Student: The target is a 3D domain-containing protein from Phascolarctobacterium succinatutens: MKTKWKTVSAVLAVLTIVSAYHAGQKTVIEKEVVRYEKLSTKTVQSFTAEVTAYTAGYESCGKLPNHPAYGITANGNKVRKGIIAADINVLPFGTKVYIEDLGIFTVDDTGGDIKGNRIDIYMDNLNEAVKFGRQNRKLIVLN

The starting binder is a nanobody, numbered sequentially along its chain: QVQLVESGGGLVQPGRSLRLSCAASGYSLSYTGVAWYRQAPGKQRELVASINTDDSTEYADSVKGRFTISRDNGKNTVYLQMNSLKPEDTAVYYCNVPFSKYWGQGTQVTVSS

The two are predicted to dock like this:
Amino acid sequence: MKTKWKTVSAVLAVLTIVSAYHAGQKTVIEKEVVRYEKLSTKTVQSFTAEVTAYTAGYESCGKLPNHPAYGITANGNKVRKGIIAADINVLPFGTKVYIEDLGIFTVDDTGGDIKGNRIDIYMDNLNEAVKFGRQNRKLIVLN
Amino acid sequence: QVQLVESGGGLVQPGRSLRLSCAASGYSLSYTGVAWYRQAPGKQRELVASINTDDSTEYADSVKGRFTISRDNGKNTVYLQMNSLKPEDTAVYYCNVPFSKYWGQGTQVTVSS
């Protein structure tokens, strides 16, 4: 990688953002954000998302455990921690996003009410999903 | 209102174990990324271990096989189990939600005979 002025400007911006980082070990979350910032000549999509949470249970999805699609995402996978539901016209399946102060999630699901800048985090605990409620958070698209 | 508190540090002999805790209030750690960092005197803060939103984990090469990061959603707590401790593990250990302002005050681990 060359230290031309364009590259130096991108590197300086990354170093400013990750001032707690030094040469050495980094988390997956920090590595992914730094990597995308180094490649910032690409369009970086970010927006404020309205964020809620859902479970696999009837209270969220309207399906009982014996339903054939129970616990299956719109993308055909088993629901699991780390996924979100999104409007796939905005954030296609497989999109990785950083959600402010939470971490990196993968778009793997949809919902009838999950449109535009609304997203829905899968949680395997109903009490935690209710406690999370409805929040506005910055979302950064990583891929 | 968000607070992270590290605990479980202490003075131990080489080869012994400690378990550090990172407890949160005003913030749920169950569905977040969380990392442990350490800083020895005169050295830069370095990543030790992390647990991602999907519970996958990463470790610094210097601690692989000896340290284990985990979480207990019922207690809103993330742990660092440190086995086979060595003098070079001596440091202040911090937990943090990466790219956030939420840091604990740290807990001292000292490994010496």
């Amino acid at each position: 990688m060359k230290t031309k002025w364009k590259t130096v400007s991108a590197v300086l911006a990354v170093l400013t953002i990750v001032s707690a980082y030094h040469a050495g070990q980094k988390t997956v979350i920090e590595k992914e954000v730094v990597r995308y910032e180094k490649l910032s000549t690409k369009t970086v999509q970010s927006f404020t998302a309205e964020v809620t949470a859902y479970t696999a249970g009837y209270e969220s999805c309207g399906k009982l455990p014996n339903h054939p699609a129970y616990g299956i995402t719109a993308n055909g996978n088993k629901v699991r921690k780390g996924i979100i539901a999104a409007d796939i016209n905005v954030l296609p399946f497989g999109t990785k996003v950083y959600i402010e102060d939470l971490g990196i999630f993968t778009v793997d699901d949809t919902g009838g009410d999950i449109k535009g800048n609304r997203i829905d985090i899968y949680m395997d605990n109903l009490n935690e999903a209710v406690k999370f409620g409805r929040q506005n958070r910055k979302l950064i698209v990583l891929n | 209102q968000v607070q992270l508190v590290e605990s479980g540090g202490g003075l131990v002999q080489p080869g012994r174990s400690l378990r550090l805790s990172c407890a949160a209030s005003g913030y749920s750690l169950s569905y977040t990324g969380v990392a442990w960092y350490r800083q020895a005197p005169g050295k830069q803060r370095e990543l030790v271990a992390s647990i991602n939103t999907d519970d996958s984990t990463e470790y610094a090469d210097s601690v692989k096989g000896r340290f284990t990061i985990s979480r207990d959603n019922g207690k809103n707590t993330v742990y660092l189990q440190m086995n086979s401790l060595k003098p070079e593990d001596t440091a202040v250990y911090y937990c943090n939600v990466p790219f956030s302002k939420y840091w604990g005050q740290g807990t001292q681990v000292t490994v010496s005979s």

Where do they meet?

Tutor: The site spans a helical stretch around target Ile29, strand residues Leu102 to Phe105, and loops bearing Lys81, Asp101 and Asp124. All three nanobody CDR loops take part, along with some framework. Every structure and binding change here is a computational prediction rather than an observation.

Student: Binder Phe99, in CDR3, rests against target Val18, Ile29, Glu30 and Val33. Is Phe99Ile predicted to bind more strongly?

Tutor: No, it appears to bind far more weakly. No reliable pose emerges, so any explanation is tentative. Isoleucine branches right beside the backbone, which may suit this loop poorly.

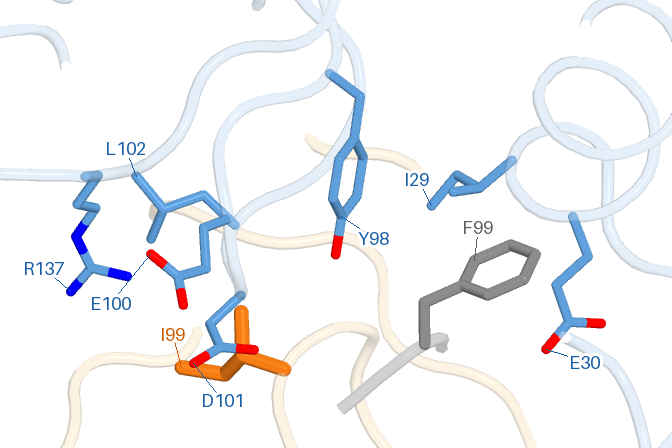
Phe99Ile overlaid on the earlier pose near target Ile29, Glu30 and Tyr98, with the old side chain gray, the new one orange and target residues blue. Only one of the repeated predictions is pictured each time, with dashes for its possible hydrogen bonds; the description keeps to bonds found in a majority of the models.

Student: In CDR1, Ser28 hydrogen-bonds to target Glu128. Where does Ser28Thr land relative to the working design?

Tutor: On par, by prediction. Threonine only grazes Glu128, suggesting that the hydrogen bond contributes little.

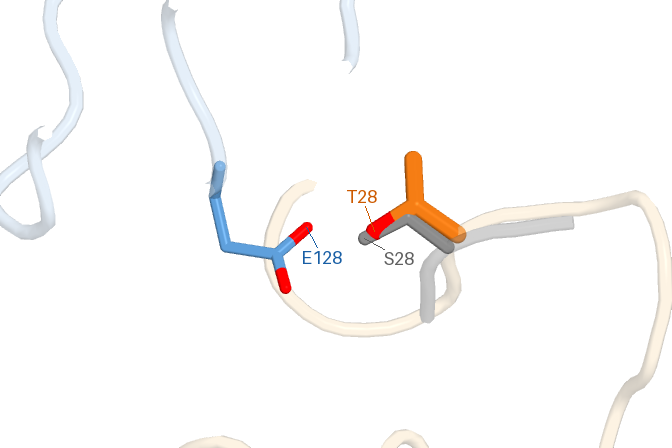
Ser28Thr with target Glu128.

Student: Does Phe99Leu, at that same largely hydrophobic patch around target Val33, weaken or strengthen the grip?

Tutor: It strengthens the predicted grip and becomes the working design. Leucine lies against target Glu30, Val33 and Tyr98, while binder Ser100 gains contact with target Asp101. Being smaller than phenylalanine and branching farther out than isoleucine, leucine may fit more comfortably than either.

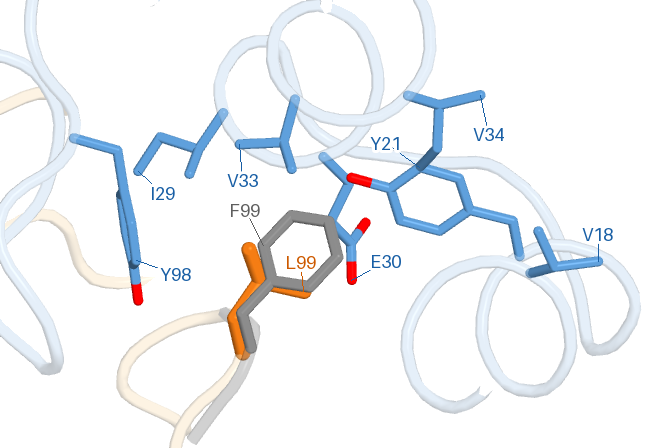
Phe99Leu among target Ile29, Glu30, Val33 and Tyr98.

Student: Gly33, in CDR1, forms a backbone-to-backbone hydrogen bond with target Leu102. Is Gly33Ser a gain-of-affinity mutation?

Tutor: Yes, predicted affinity improves, and the working design now carries both Leu99 and Ser33. Serine keeps the backbone bond and adds contact with target Ile29, although binder Ser100 eases off target Asp101. A small side chain probably fills space that glycine leaves empty.

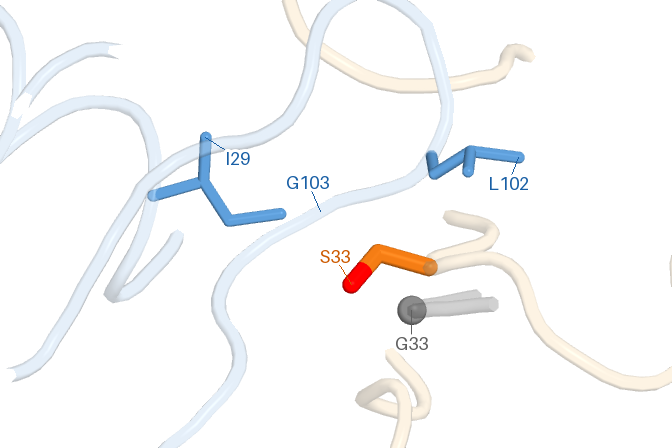
Gly33Ser with target Ile29, Leu102 and Gly103.

Student: Glu58, in CDR2, touches target Val28 and hydrogen-bonds to its backbone. Would one expect Glu58Met to bind less well?

Tutor: Yes, much weaker binding is expected. Methionine finds no lasting contact. Binder Ser33 and Pro98 gain hydrogen bonds, but Asp55, Leu99 and Tyr102 each lose some packing. Methionine has similar reach, so the missing carboxylate is the likely cause.

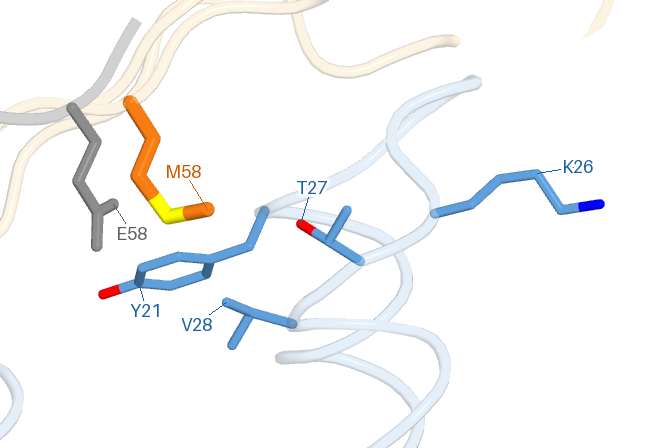
Glu58Met near target Lys26, Thr27 and Val28.

Student: Ser100, in CDR3, only brushes target Asp101. Is Ser100Asn predicted to bind more strongly?

Tutor: No, it appears to bind far more weakly. Asparagine also just brushes Asp101, but binder Tyr27 and Tyr102 both stop packing against that aspartate. The larger side chain may disturb the arrangement of its neighbours.

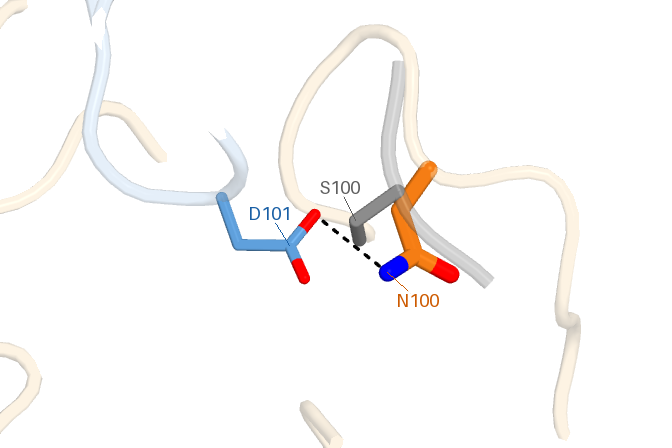
Ser100Asn with target Asp101.

Student: Ser50, in CDR2, makes only slight contact with target Thr27. Where does Ser50Tyr land?

Tutor: Below the working design in predicted binding. The pose shifts, and tyrosine merely grazes target Ile104. Despite gains elsewhere, the framework suffers: binder Tyr37 loses its hydrogen bond to target Glu30, and binder Leu47 leaves target Gln25 and Lys26. The ring seems too bulky for the original seating.

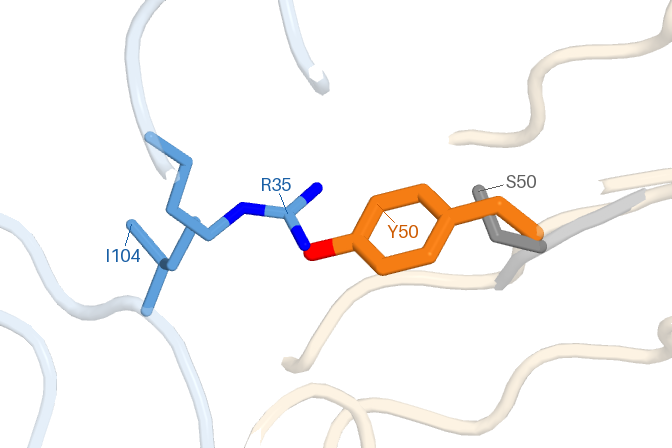
Ser50Tyr near target Arg35 and Ile104, with the old binder overlaid on the new pose.

Student: Binder Leu99 now sits against target Ile29, Val33 and Tyr98. Does Leu99Ile weaken or strengthen the grip?

Tutor: It greatly weakens the predicted grip. Isoleucine keeps Tyr98 but trades Ile29 and Val33 for target Tyr36, and binder Leu47 and Asp55 lose some packing. These side chains are isomers, so shape seems to matter beyond hydrophobicity, consistent with Phe99Ile.

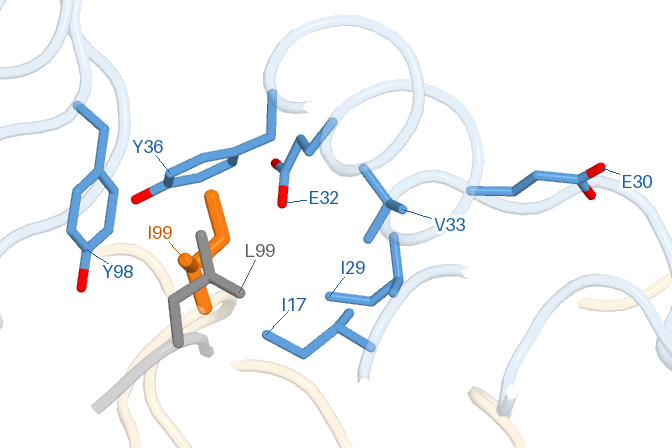
Leu99Ile among target Ile29, Val33, Tyr36 and Tyr98.

Student: Is Glu58Ile, replacing the glutamate that bonds to the backbone of target Val28, a gain-of-affinity mutation?

Tutor: No, it sharply reduces predicted affinity. Isoleucine holds no stable contact and the pose moves. Binder Ser33 and Pro98 again gain hydrogen bonds, but Ser28 and Tyr37 lose theirs, and Tyr27 loses packing. Both hydrophobic replacements suggest that position 58 needs a good hydrogen-bond acceptor.

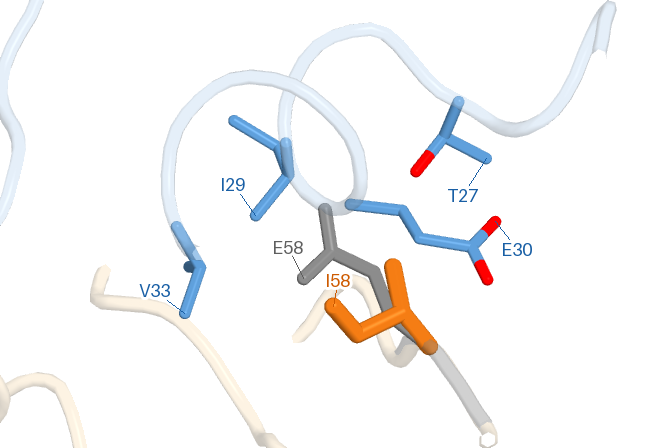
Glu58Ile near target Thr27, Ile29 and Glu30, with the old binder overlaid on the new pose.

Student: Tyr31, in CDR1, nestles against target Lys81, Met123 and Glu128, hydrogen-bonding to Asp124 and to the backbone there and at Asn125. Would one expect Tyr31Arg to bind less well?

Tutor: Yes, far weaker binding is expected. The nanobody adopts a different pose, with arginine only skimming target Lys115 and Gly116. Although acidic residues line the original spot, a positive charge apparently cannot replace a flat ring tipped with a hydroxyl.

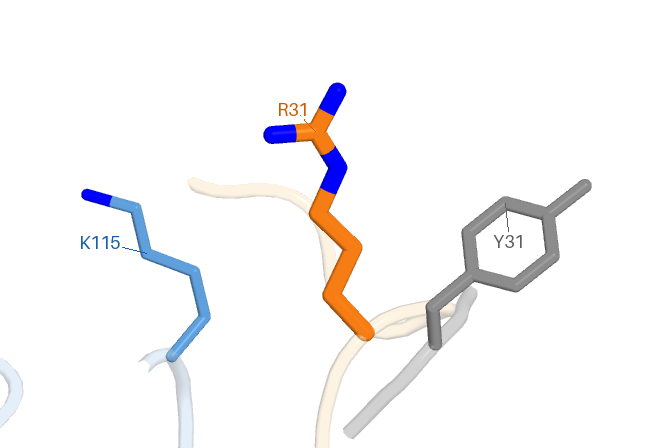
Tyr31Arg near target Lys115, with the old binder overlaid on the new pose.

Student: Thr53, in CDR2, contacts target Gly103 and Phe105 and hydrogen-bonds to the backbone of Ile104. Is Thr53Asn predicted to bind more strongly?

Tutor: No, it appears to bind more weakly. Asparagine keeps the same contacts, so they don't explain the drop. Perhaps threonine's methyl group suits the surface near Phe105 better than an amide does.

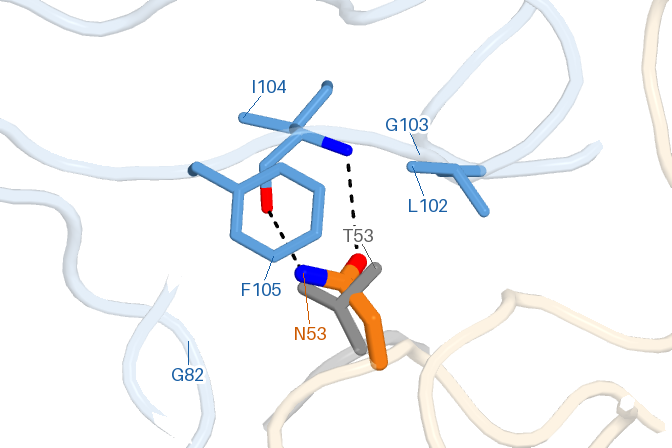
Thr53Asn with target Gly103, Ile104 and Phe105.

Student: Binder Ser33 touches target Ile29 and shares a backbone bond with target Leu102. Where does Ser33Val land?

Tutor: Below the working design, by prediction. Both interactions persist, leaving the cause unclear. Since serine outperforms both glycine and valine, the spot may prefer a small polar side chain.

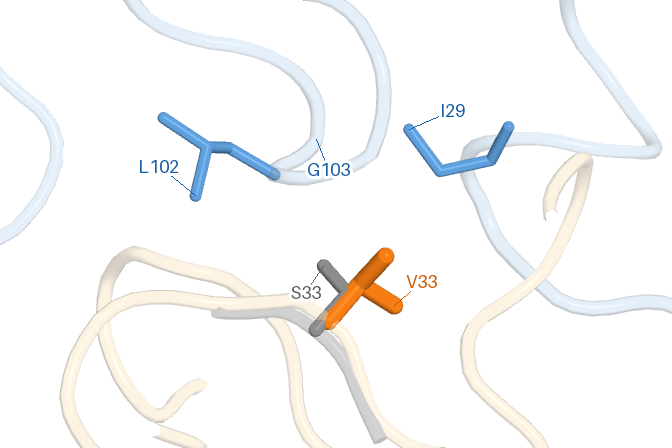
Ser33Val with target Ile29, Leu102 and Gly103.

Student: Asp55, in CDR2, lies against target Lys81 and forms a salt bridge with it. Does Asp55His weaken or strengthen the grip?

Tutor: It weakens the predicted grip severely, and no trustworthy pose remains. Histidine removes the negative charge, which may matter especially because binder Arg71 also sits near that lysine and would tend to repel it.

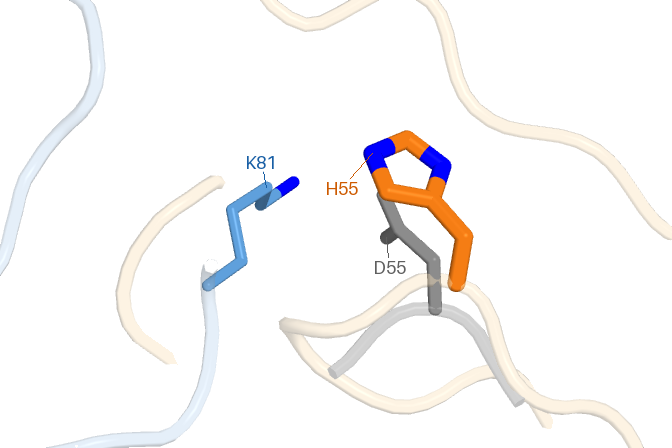
Asp55His overlaid on the earlier pose beside target Lys81.

Student: Tyr27, in CDR1, leans on target Asp101 and hydrogen-bonds to its backbone. Is Tyr27Gly a gain-of-affinity mutation?

Tutor: No, it reduces predicted affinity. Glycine makes no consistent contact. Binder Pro98 gains a backbone bond to target Tyr98, but binder Asp55, Leu99 and Tyr102 lose some packing. The tyrosine probably steadies more than its own corner of the interface.

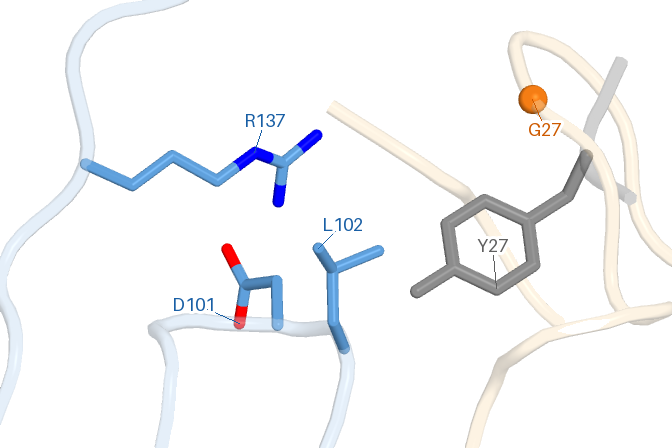
Tyr27Gly near target Asp101, Leu102 and Arg137.

Student: Ser30, in CDR1, hydrogen-bonds to target Lys81 through its own backbone. Would one expect Ser30Ala to bind less well?

Tutor: No, comparable binding is expected, and the working design stays as it is. Alanine preserves the backbone bond, so the hydroxyl seems dispensable.

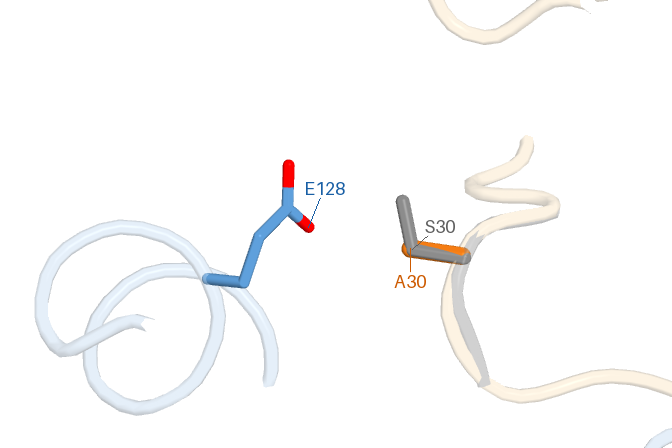
Ser30Ala near target Glu128.

Student: Which design comes out best overall?

Tutor: Gly33Ser + Phe99Leu, which has a confidently modelled interface and is predicted to bind far better than the start: QVQLVESGGGLVQPGRSLRLSCAASGYSLSYTSVAWYRQAPGKQRELVASINTDDSTEYADSVKGRFTISRDNGKNTVYLQMNSLKPEDTAVYYCNVPLSKYWGQGTQVTVSS

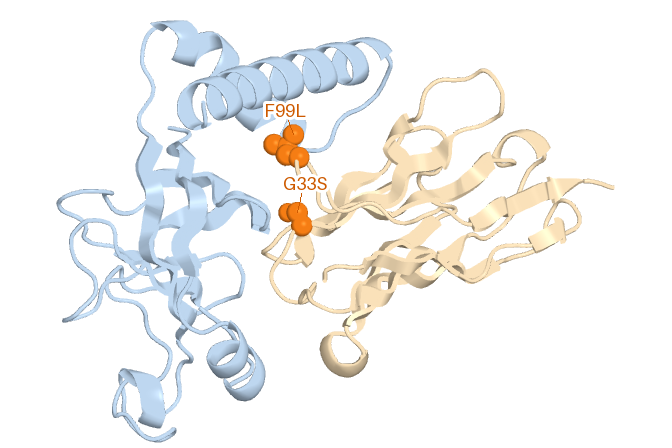
The final complex, with the target pale blue, the binder pale orange and the Gly33Ser and Phe99Leu side chains as orange spheres.

Student: What does this target want from a binder?

Tutor: The predictions favor leucine at binder position 99, against target Ile29, Val33 and Tyr98, and a small serine at 33, where the backbone pairs with target Leu102. They favor keeping two acidic binder residues, Asp55 for target Lys81 and Glu58 for the backbone of target Val28. Binder Tyr31 and Tyr27 supply both packing and hydrogen bonds, around target Asp124 and Asp101 respectively, while binder Thr53 suits the strand at target Ile104.

Binder positions 28 and 30 tolerate the small changes tried. The predictions argue against isoleucine at 99, valine at 33, asparagine at 53, added bulk at 50 or 100, and giving up either of those tyrosines or acids.